# Fitting a minibinder to a mixed polar and hydrophobic enzyme surface

A surface that mixes charged, polar and oily side chains asks two things of a binder: cover the hydrophobic patches, and find partners for polar groups that lose their water. The target here, a putative 2-succinyl-6-hydroxy-2,4-cyclohexadiene-1-carboxylate synthase from Bacilli, posed that problem. Every structure and outcome below came from computation, not from an assay.

Target sequence: MKLEVGSVIYHVEVRNSEKAKTLVFLHGFTGSTKTWHSVIEKWTDTKIVMIDLIGHGASSSPQELEAYSMERQLEDLDALFDQLALDTFTLVGYSMGGRIALAYACHYPKRLTGLILESASPGLDSEQARKDRQTNDAHLAERIMTGGLVNFVDAWENIALFASQKELPERVQQSVRQERLAQNPLGLANSLLGMGTGVQRSYWQELEGLHIPVLLVTGRLDVKFETIAQKMLERLPNAVHKTIEAGHTIHVEKPAEFATIVREYLSMNYQGGKS

Starting minibinder, 94 residues: SSDAELRAEFAKYEEVIIKKARENPGLYRKHVNEVLQLAVLYRERGDLNQLTIDMIRSLHLKVARISLGPEGAAHLEKLYASDSFSSDDDDYDD

Computed backbone of the complex, before any changes:
Amino acid sequence: MKLEVGSVIYHVEVRNSEKAKTLVFLHGFTGSTKTWHSVIEKWTDTKIVMIDLIGHGASSSPQELEAYSMERQLEDLDALFDQLALDTFTLVGYSMGGRIALAYACHYPKRLTGLILESASPGLDSEQARKDRQTNDAHLAERIMTGGLVNFVDAWENIALFASQKELPERVQQSVRQERLAQNPLGLANSLLGMGTGVQRSYWQELEGLHIPVLLVTGRLDVKFETIAQKMLERLPNAVHKTIEAGHTIHVEKPAEFATIVREYLSMNYQGGKS
Amino acid sequence: SSDAELRAEFAKYEEVIIKKARENPGLYRKHVNEVLQLAVLYRERGDLNQLTIDMIRSLHLKVARISLGPEGAAHLEKLYASDSFSSDDDDYDD
């Protein structure tokens, strides 16, 4: 379905719309709602909401950089949840979508019965680290816009972050590649410039005040994000950390194991705030 | 369009963007967005080629020098030279 918030049109995919227990999924950079299909395929007892974020999938890719700020994403998501008539739900975010999900939880905790973060970070505490990341992201955005999407995807799929994906079946690797090739280059570039890790504020200071149940999921091969999750666990008052034998994109590499962890978490925390 | 015509036209766009960057150096990302709109413009006209790509990259370096200072510009130069995401601090998320 398509939902309009201001001048931005969002593509939203809903499954089991009659069910009360609700999960909302936010994909990562270069992703779409399609990334979740292997995870949720056999789920019948849970309402599933999957959102194409701004600049991704079948959602709008406006020229105006201001439409892509973290602050605008939080406002747009909250408006989408109102239009979908969602009361309370568990929010699931992967990587870029995890940064957005965490930021949302910090500003709108009353909507959430729980928060699941896959390979996610609260942002960067150091001003210098933020500046360096903005430069890296600006270079990447230019590479997308001047070099074209095919050249970008060829380079991107081969960075160290995704090294473990090279051991997956060819069909799975091609599915990931085709999803990236279906993106809008302008949308990808503006998402980096508008809501990249170096652009958003840090949420490290907000973790101690986040009292909703949080599940942190990381891959054992993804040492940097596993370390980030361990540091988050030290600050979060109500969190659990699970490690899966995978790289960064756990729901692609180990979809059945990821689905099991999410269902177990939901079962344990279903009663929180839903009634 | 000829190389000479592209260079002359680009110089006009560059002058406007550099002026904006000098007036508001803290708005680095907004200036980069404007530089990248030149890639959109030239692609739509069939003029996105090595000449115009080189000019766009050179303009981005000038914007980075104004907005981020010499160290930020040097960082960007290294990224262009290596054609790489290879920094240990490169925490790109997907």
């Amino acid at each position: 379905m398509k939902l309009e918030v201001g001048s931005v049109i969002y593509h939203v995919e809903v499954r089991n719309s009659e069910k009360a227990k609700t999960l909302v999924f936010l994909h990562g950079f270069t992703g779409s709602t399609k990334t979740w299909h292997s995870v949720i395929e056999k789920w019948t007892d849970t309402k599933i909401v999957m959102i194409d974020l701004i600049g991704h999938g079948a959602s709008s890719s406006p020229q105006e950089l201001e439409a892509y700020s973290m602050e605008r994403q939080l406002e747009d998501l909250d408006a989408l949840f109102d239009q979908l008539a969602l009361d309370t739900f568990t929010l699931v975010g992967y990587s870029m979508g995890g940064r957005i999900a965490l930021a949302y939880a910090c500003h709108y905790p009353k909507r959430l019965t729980g928060l699941i973060l896959e390979s996610a970070s609260p942002g960067l505490d150091s001003e210098q680290a933020r500046k360096d990341r903005q430069t890296n992201d600006a270079h990447l955005a230019e590479r997308i816009m001047t070099g074209g999407l095919v050249n970008f995807v060829d380079a991107w799929e081969n960075i160290a972050l995704f090294a473990s994906q090279k051991e997956l079946p060819e069909r799975v690797q091609q599915s990931v590649r085709q999803e990236r090739l279906a993106q809008n280059p302008l949308g990808l570039a503006n998402s980096l410039l508008g809501m990249g890790t170096g652009v958003q504020r840090s949420y490290w200071q907000e973790l101690e005040g986040l009292h909703i149940p949080v599940l942190l999921v990381t891959g054992r091969l993804d040492v940097k994000f596993e370390t980030i999750a361990q540091k988050m666990l030290e600050r979060l008052p109500n969190a659990v950390h699970k490690t899966i034998e995978a790289g960064h994109t756990i729901h692609v590499e180990k979809p059945a194991e990821f689905a099991t962890i999410v269902r177990e978490y939901l079962s344990m925390n279903y009663q929180g705030g839903k009634s | 369009s000829s190389d000479a015509e592209l260079r002359a036209e680009f110089a006009k766009y560059e002058e406007v963007i550099i002026k904006k960057a000098r007036e508001n150096p803290g708005l680095y990302r907004k200036h980069v967005n404007e530089v990248l709109q030149l890639a959109v413009l030239y692609r739509e006209r069939g003029d996105l080629n090595q000449l115009t790509i080189d000019m766009i990259r050179s303009l981005h370096l000038k914007v980075a020098r104004i907005s981020l200072g010499p160290e930020g510009a040097a960082h960007l130069e290294k990224l262009y030279a290596s054609d790489s995401f290879s920094s240990d601090d490169d925490d790109y998320d997907d």

The binder's helices 2, 3 and 4 lay against a target helix that included D132 to T146, while its acidic tail reached toward the target's F29, S95 and R180. Each variant was made from the best design so far, called the parent.

## R29L/D94N

R29L/D94N made the design bind far worse in the prediction. In the parent, binder R29 on helix 2 rested against target Q134 and V199, while the terminal D94 formed a salt bridge with target R180. Neutral asparagine would forfeit that charge pairing, a possible cause, but the variant could not be placed reliably, so its contacts were unknown. Neither change was kept.

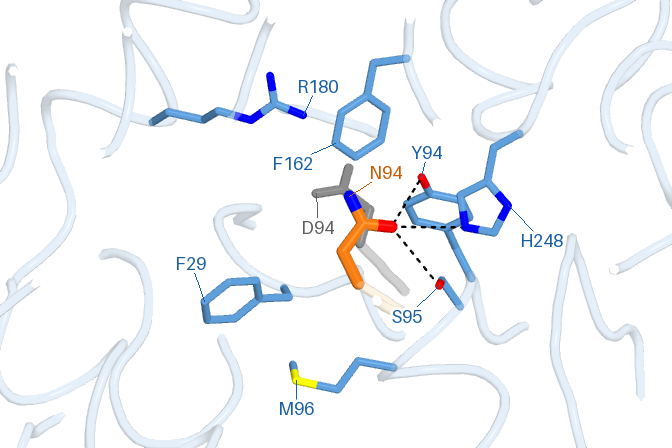
D94N near target F29, Y94, S95 and R180, with the old side chain gray, the new one orange and target residues blue. Each close-up shows one of several predicted models, with close polar atoms joined by dashes; the text counts only contacts that most of the models share.

## R29E/F85I

With R29E/F85I, predicted binding improved. Binder E29 gave up arginine's hydrogen bond to the backbone of target L193 and formed one to Q134. In the tail, I85 kept phenylalanine's target neighbours, L140, R143, A155, W156 and I159, and added F152. A branched side chain may have suited this mostly oily patch, though either change could have supplied the gain. This variant became the parent.

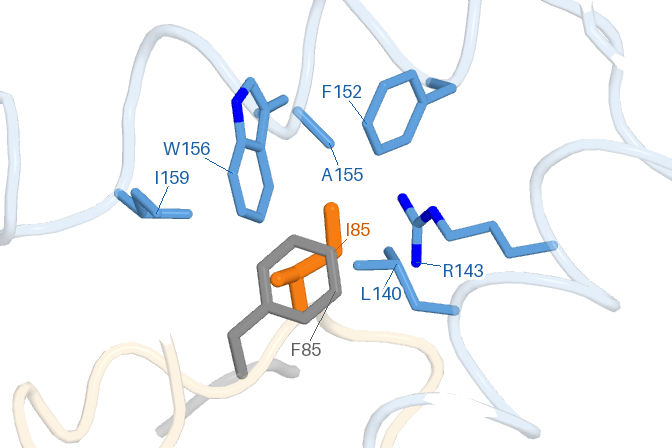
F85I among target L140, R143, F152, A155, W156 and I159.

## D89E/D93E

After D89E/D93E, modelled binding moved neither up nor down to any clear degree. Binder position 89 had little contact either way. Binder E93 lost aspartate's salt bridge to target R133 but still paired with R99 and hydrogen-bonded to T197, so the longer acid seemed an adequate substitute. The parent stayed.

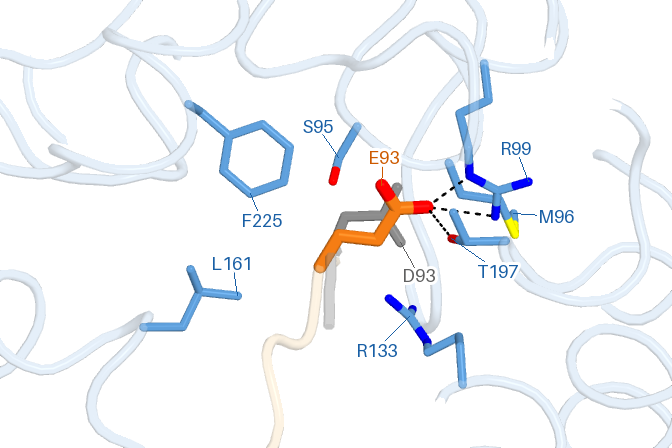
D93E beside target S95, R99, R133, T197 and F225.

## E29K/L79E

Against the parent, E29K/L79E sharply lowered predicted affinity. Binder K29 left target Q134, L193 and V199 for L65. On helix 4, E79 kept target H139 but lost leucine's packing against T135 and N136, and binder H75 and L76 also came away from T135. A charge in that snug position may have been costly, though the lysine could share the blame. Both were dropped.

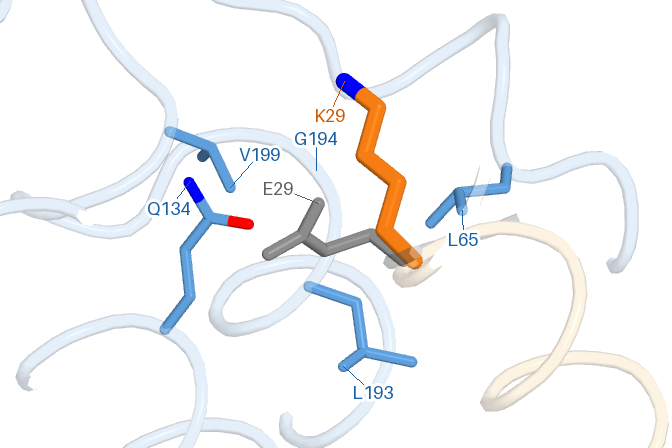
E29K with target L65, Q134, L193 and V199.

## K30R/L36R

The computed outcome of K30R/L36R was a large loss in target engagement. On the parent's helix 2, K30 paired with target E66, and L36 nestled against target A141, E142 and M145. No dependable arrangement emerged for the variant. A long, charged arginine plausibly fitted badly in leucine's place, but that change was not tested alone. The parent was retained.

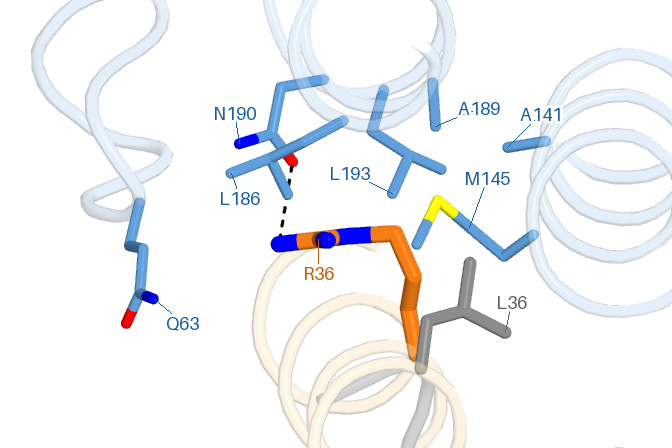
L36R amid target A141, M145, L186, N190 and L193.

## D91Y/D93E

D91Y/D93E left the design binding about as well as its parent in the prediction. In the tail, Y91 kept a backbone hydrogen bond to target R133 and added packing against D132 and N136. Binder E93 again held target R99 while losing the bridge to R133. The added aromatic surface brought no net benefit, and neither change was carried forward.

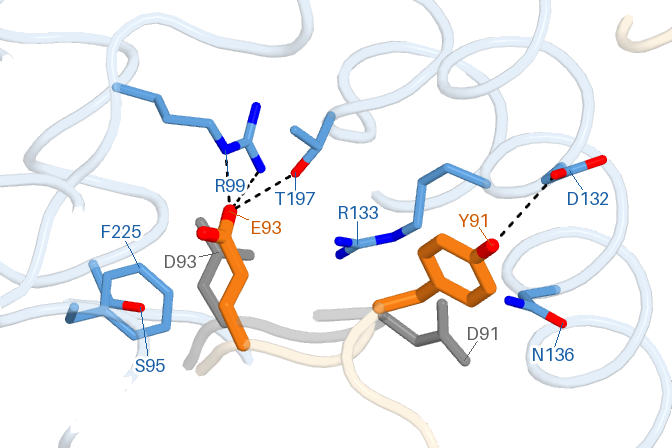
D91Y and D93E near target R99, D132, R133, N136 and F225.

## I53L/H60T

With I53L/H60T, predicted binding held steady. On helix 3, L53 only grazed target T146, where isoleucine had packed, and the smaller T60 lost histidine's contact with target A138. New contacts elsewhere, including binder V40 against target M145, may have compensated. The parent remained in place.

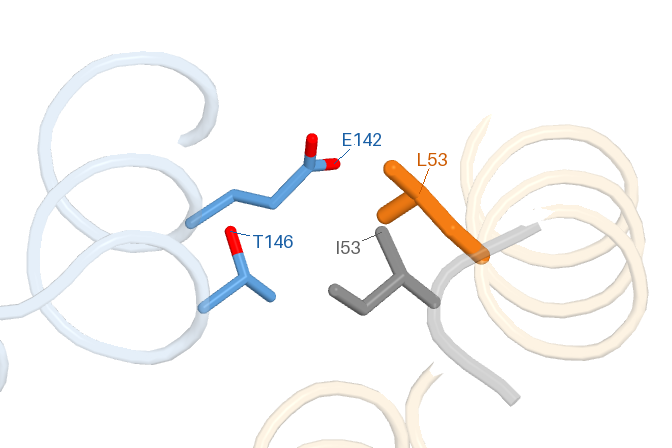
I53L beside target E142 and T146.

## D91N/D93S

Modelled binding after D91N/D93S stayed roughly level with the parent's. Binder N91 merely brushed target R133 and N136, and S93 made no lasting contact, giving up the salt bridges to target R99 and R133. These tail acids apparently mattered less than their contacts suggested. The variant was set aside.

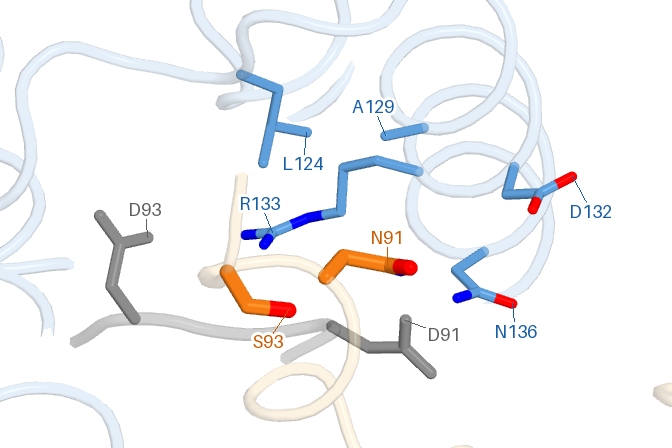
D91N and D93S near target D132, R133 and N136, with the old binder laid onto the new pose.

## I85A/D90N

I85A/D90N kept predicted affinity near the parent's baseline. Binder A85 no longer held the hydrophobic patch around target W156, and N90 lost a backbone hydrogen bond to target K224. Other tail contacts appeared, including a salt bridge from D93 to target K224. Perhaps the tail could settle in several ways, which cautioned against treating I85 as essential. The parent stayed.

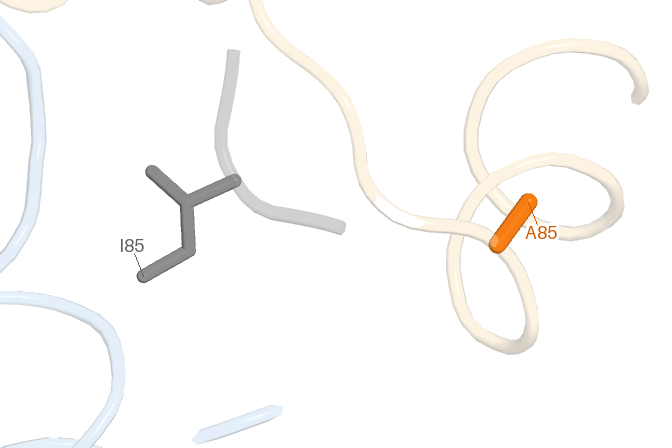
I85A, with the old binder laid onto the new pose and no target residue close enough to draw.

## E29L/H75R

The predicted outcome of E29L/H75R was an improvement in target engagement. Binder L29 lost glutamate's hydrogen bond but still lay against target Q134, L193 and V199, the last two being natural partners for leucine. On helix 4, R75 preserved histidine's contacts and added a salt bridge to target D132 and a hydrogen bond to its backbone.

Both changes made chemical sense, neither was isolated, and together they gave the new parent. Leucine's presence here also pointed toward D94N as the likelier problem in R29L/D94N.

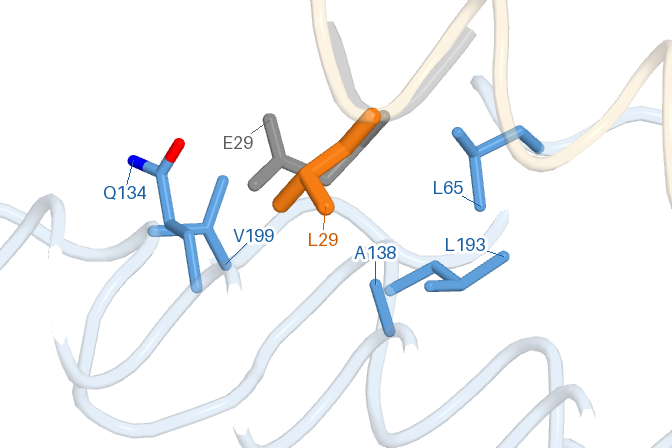
E29L among target L65, Q134, A138, L193 and V199.

## A39E/I56R

A39E/I56R made the design bind worse in the model. Binder R56 formed a salt bridge with target E142, which isoleucine had hardly reached. However, binder position 39 shifted from target M145 to T146, and binder L36 lost M145 too. The new ion pair may not have repaid the lost packing around that methionine. Both changes were discarded.

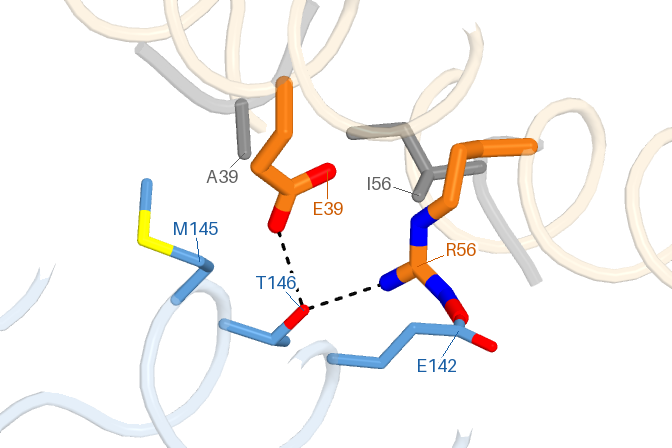
A39E and I56R beside target E142, M145 and T146.

## L48F/R75A

With L48F/R75A, predicted binding weakened. In a binder loop, F48 made fuller contact with target T146 than leucine had, but the short A75 lost arginine's hold on target D132, T135 and N136. This fitted a useful role for R75, without excluding a cost from F48. The parent was kept.

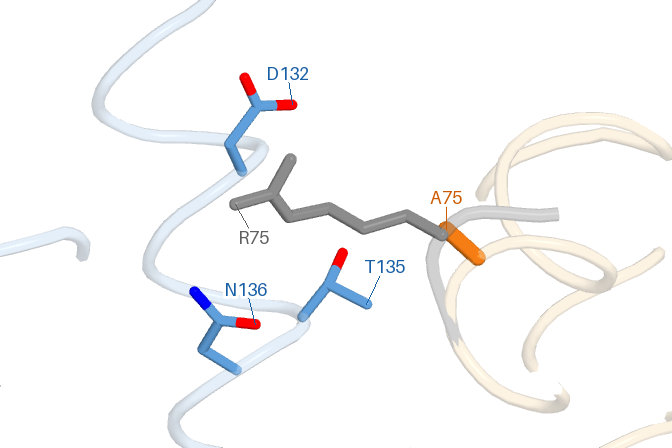
R75A facing target D132, T135 and N136.

## R43K/Y80F

After R43K/Y80F, computed binding showed no clear move in either direction. Binder K43 lost arginine's hydrogen bond to the backbone of target M145. Binder F80, lacking tyrosine's hydroxyl, lost the bond to target E142, though its ring still lay against H139 and E142. Both hydrogen bonds seemed dispensable here. Neither change was adopted.

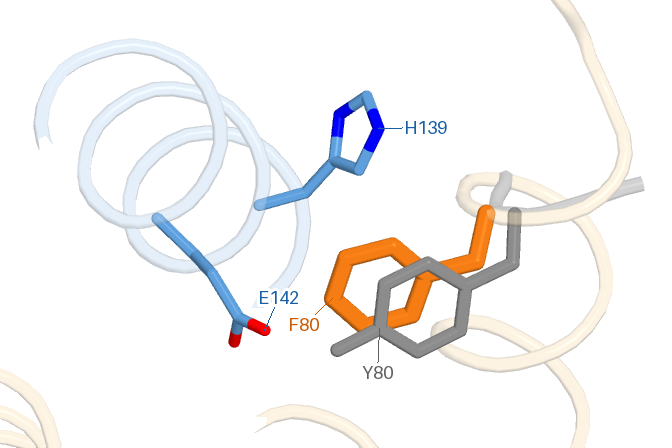
Y80F next to target H139 and E142.

## I53K/D88A

Relative to the parent, I53K/D88A left expected affinity about the same. Binder K53 maintained the packing against target T146 and added a hydrogen bond to its backbone, possibly worth little in competition with water. Tail position 88 had no persistent contact before or after. The parent was unchanged.

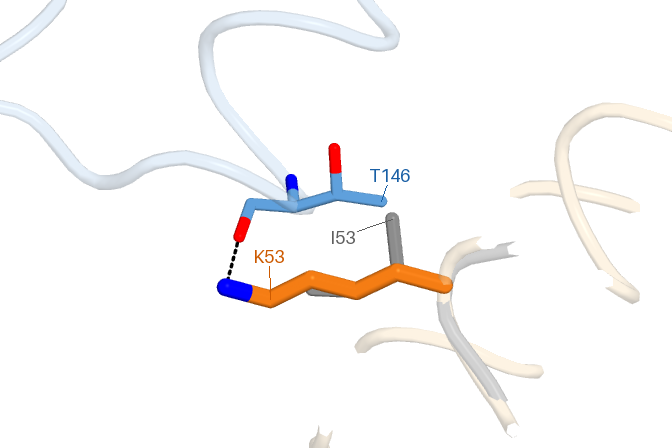
I53K beside target T146.

## K30H/N33L

The modelled outcome of K30H/N33L was a loss in target engagement. Binder H30 traded lysine's salt bridge with target E66 for contact with L65. Binder L33 moved from target L65 to L193 and could not replace asparagine's hydrogen bond to N190. Losing either polar pairing could have explained the decline, and the variant was dropped.

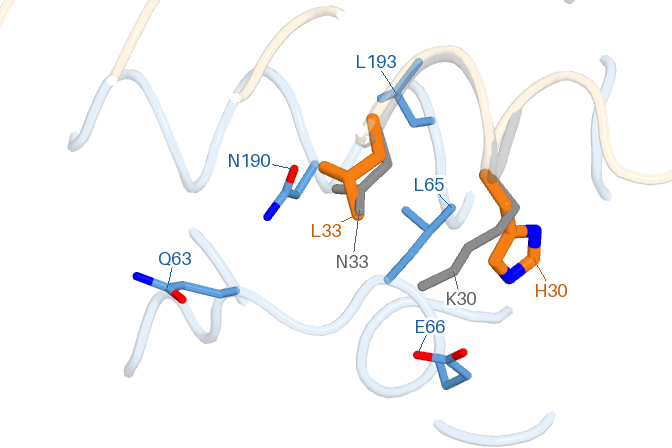
K30H and N33L near target L65, E66, N190 and L193.

## The resulting binder

The best design was the E29L/H75R variant. It differed from the start by R29L/H75R/F85I and was predicted to bind far better, with a confidently modelled interface.

Final sequence: SSDAELRAEFAKYEEVIIKKARENPGLYLKHVNEVLQLAVLYRERGDLNQLTIDMIRSLHLKVARISLGPEGAARLEKLYASDSISSDDDDYDD

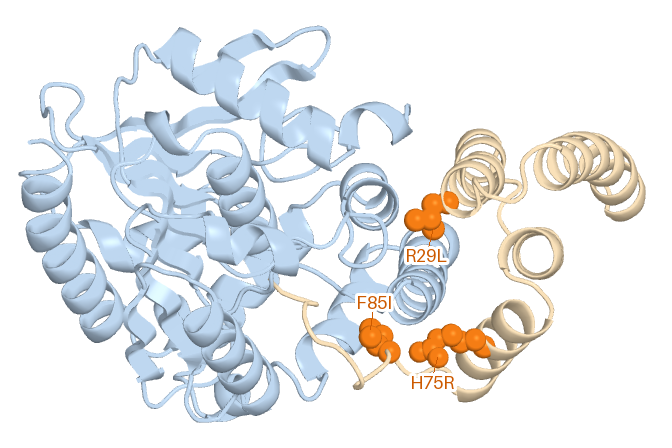
The whole final complex, with the target pale blue, the binder pale orange and the side chains changed by R29L/H75R/F85I as orange spheres.

## What this target wants from a binder

The predictions favored hydrophobic packing bordered by matched polar groups, though paired changes left each position's role an inference. On binder helix 2, that meant leucine at 29 against target L193 and V199, where glutamate also fitted, and nonpolar L36 and A39 against target M145. Alongside them, binder K30 supplied a positive charge for target E66, and binder N33 a hydrogen bond for target N190. On helix 4, the preferred design used arginine at 75 opposite target D132 and leucine at 79 against target T135, N136 and H139.

In the tail, the predictions favored keeping an acid at 94 for target R180. Binder I85 covered the patch around target W156, but alanine was tolerated, as were the changes tried at binder positions 88 to 91 and 93.

The combinations to avoid were those that put charge at binder positions 36, 39 or 79, neutralized D94, shortened R75 to alanine, or removed the polar pairings of K30 and N33 together.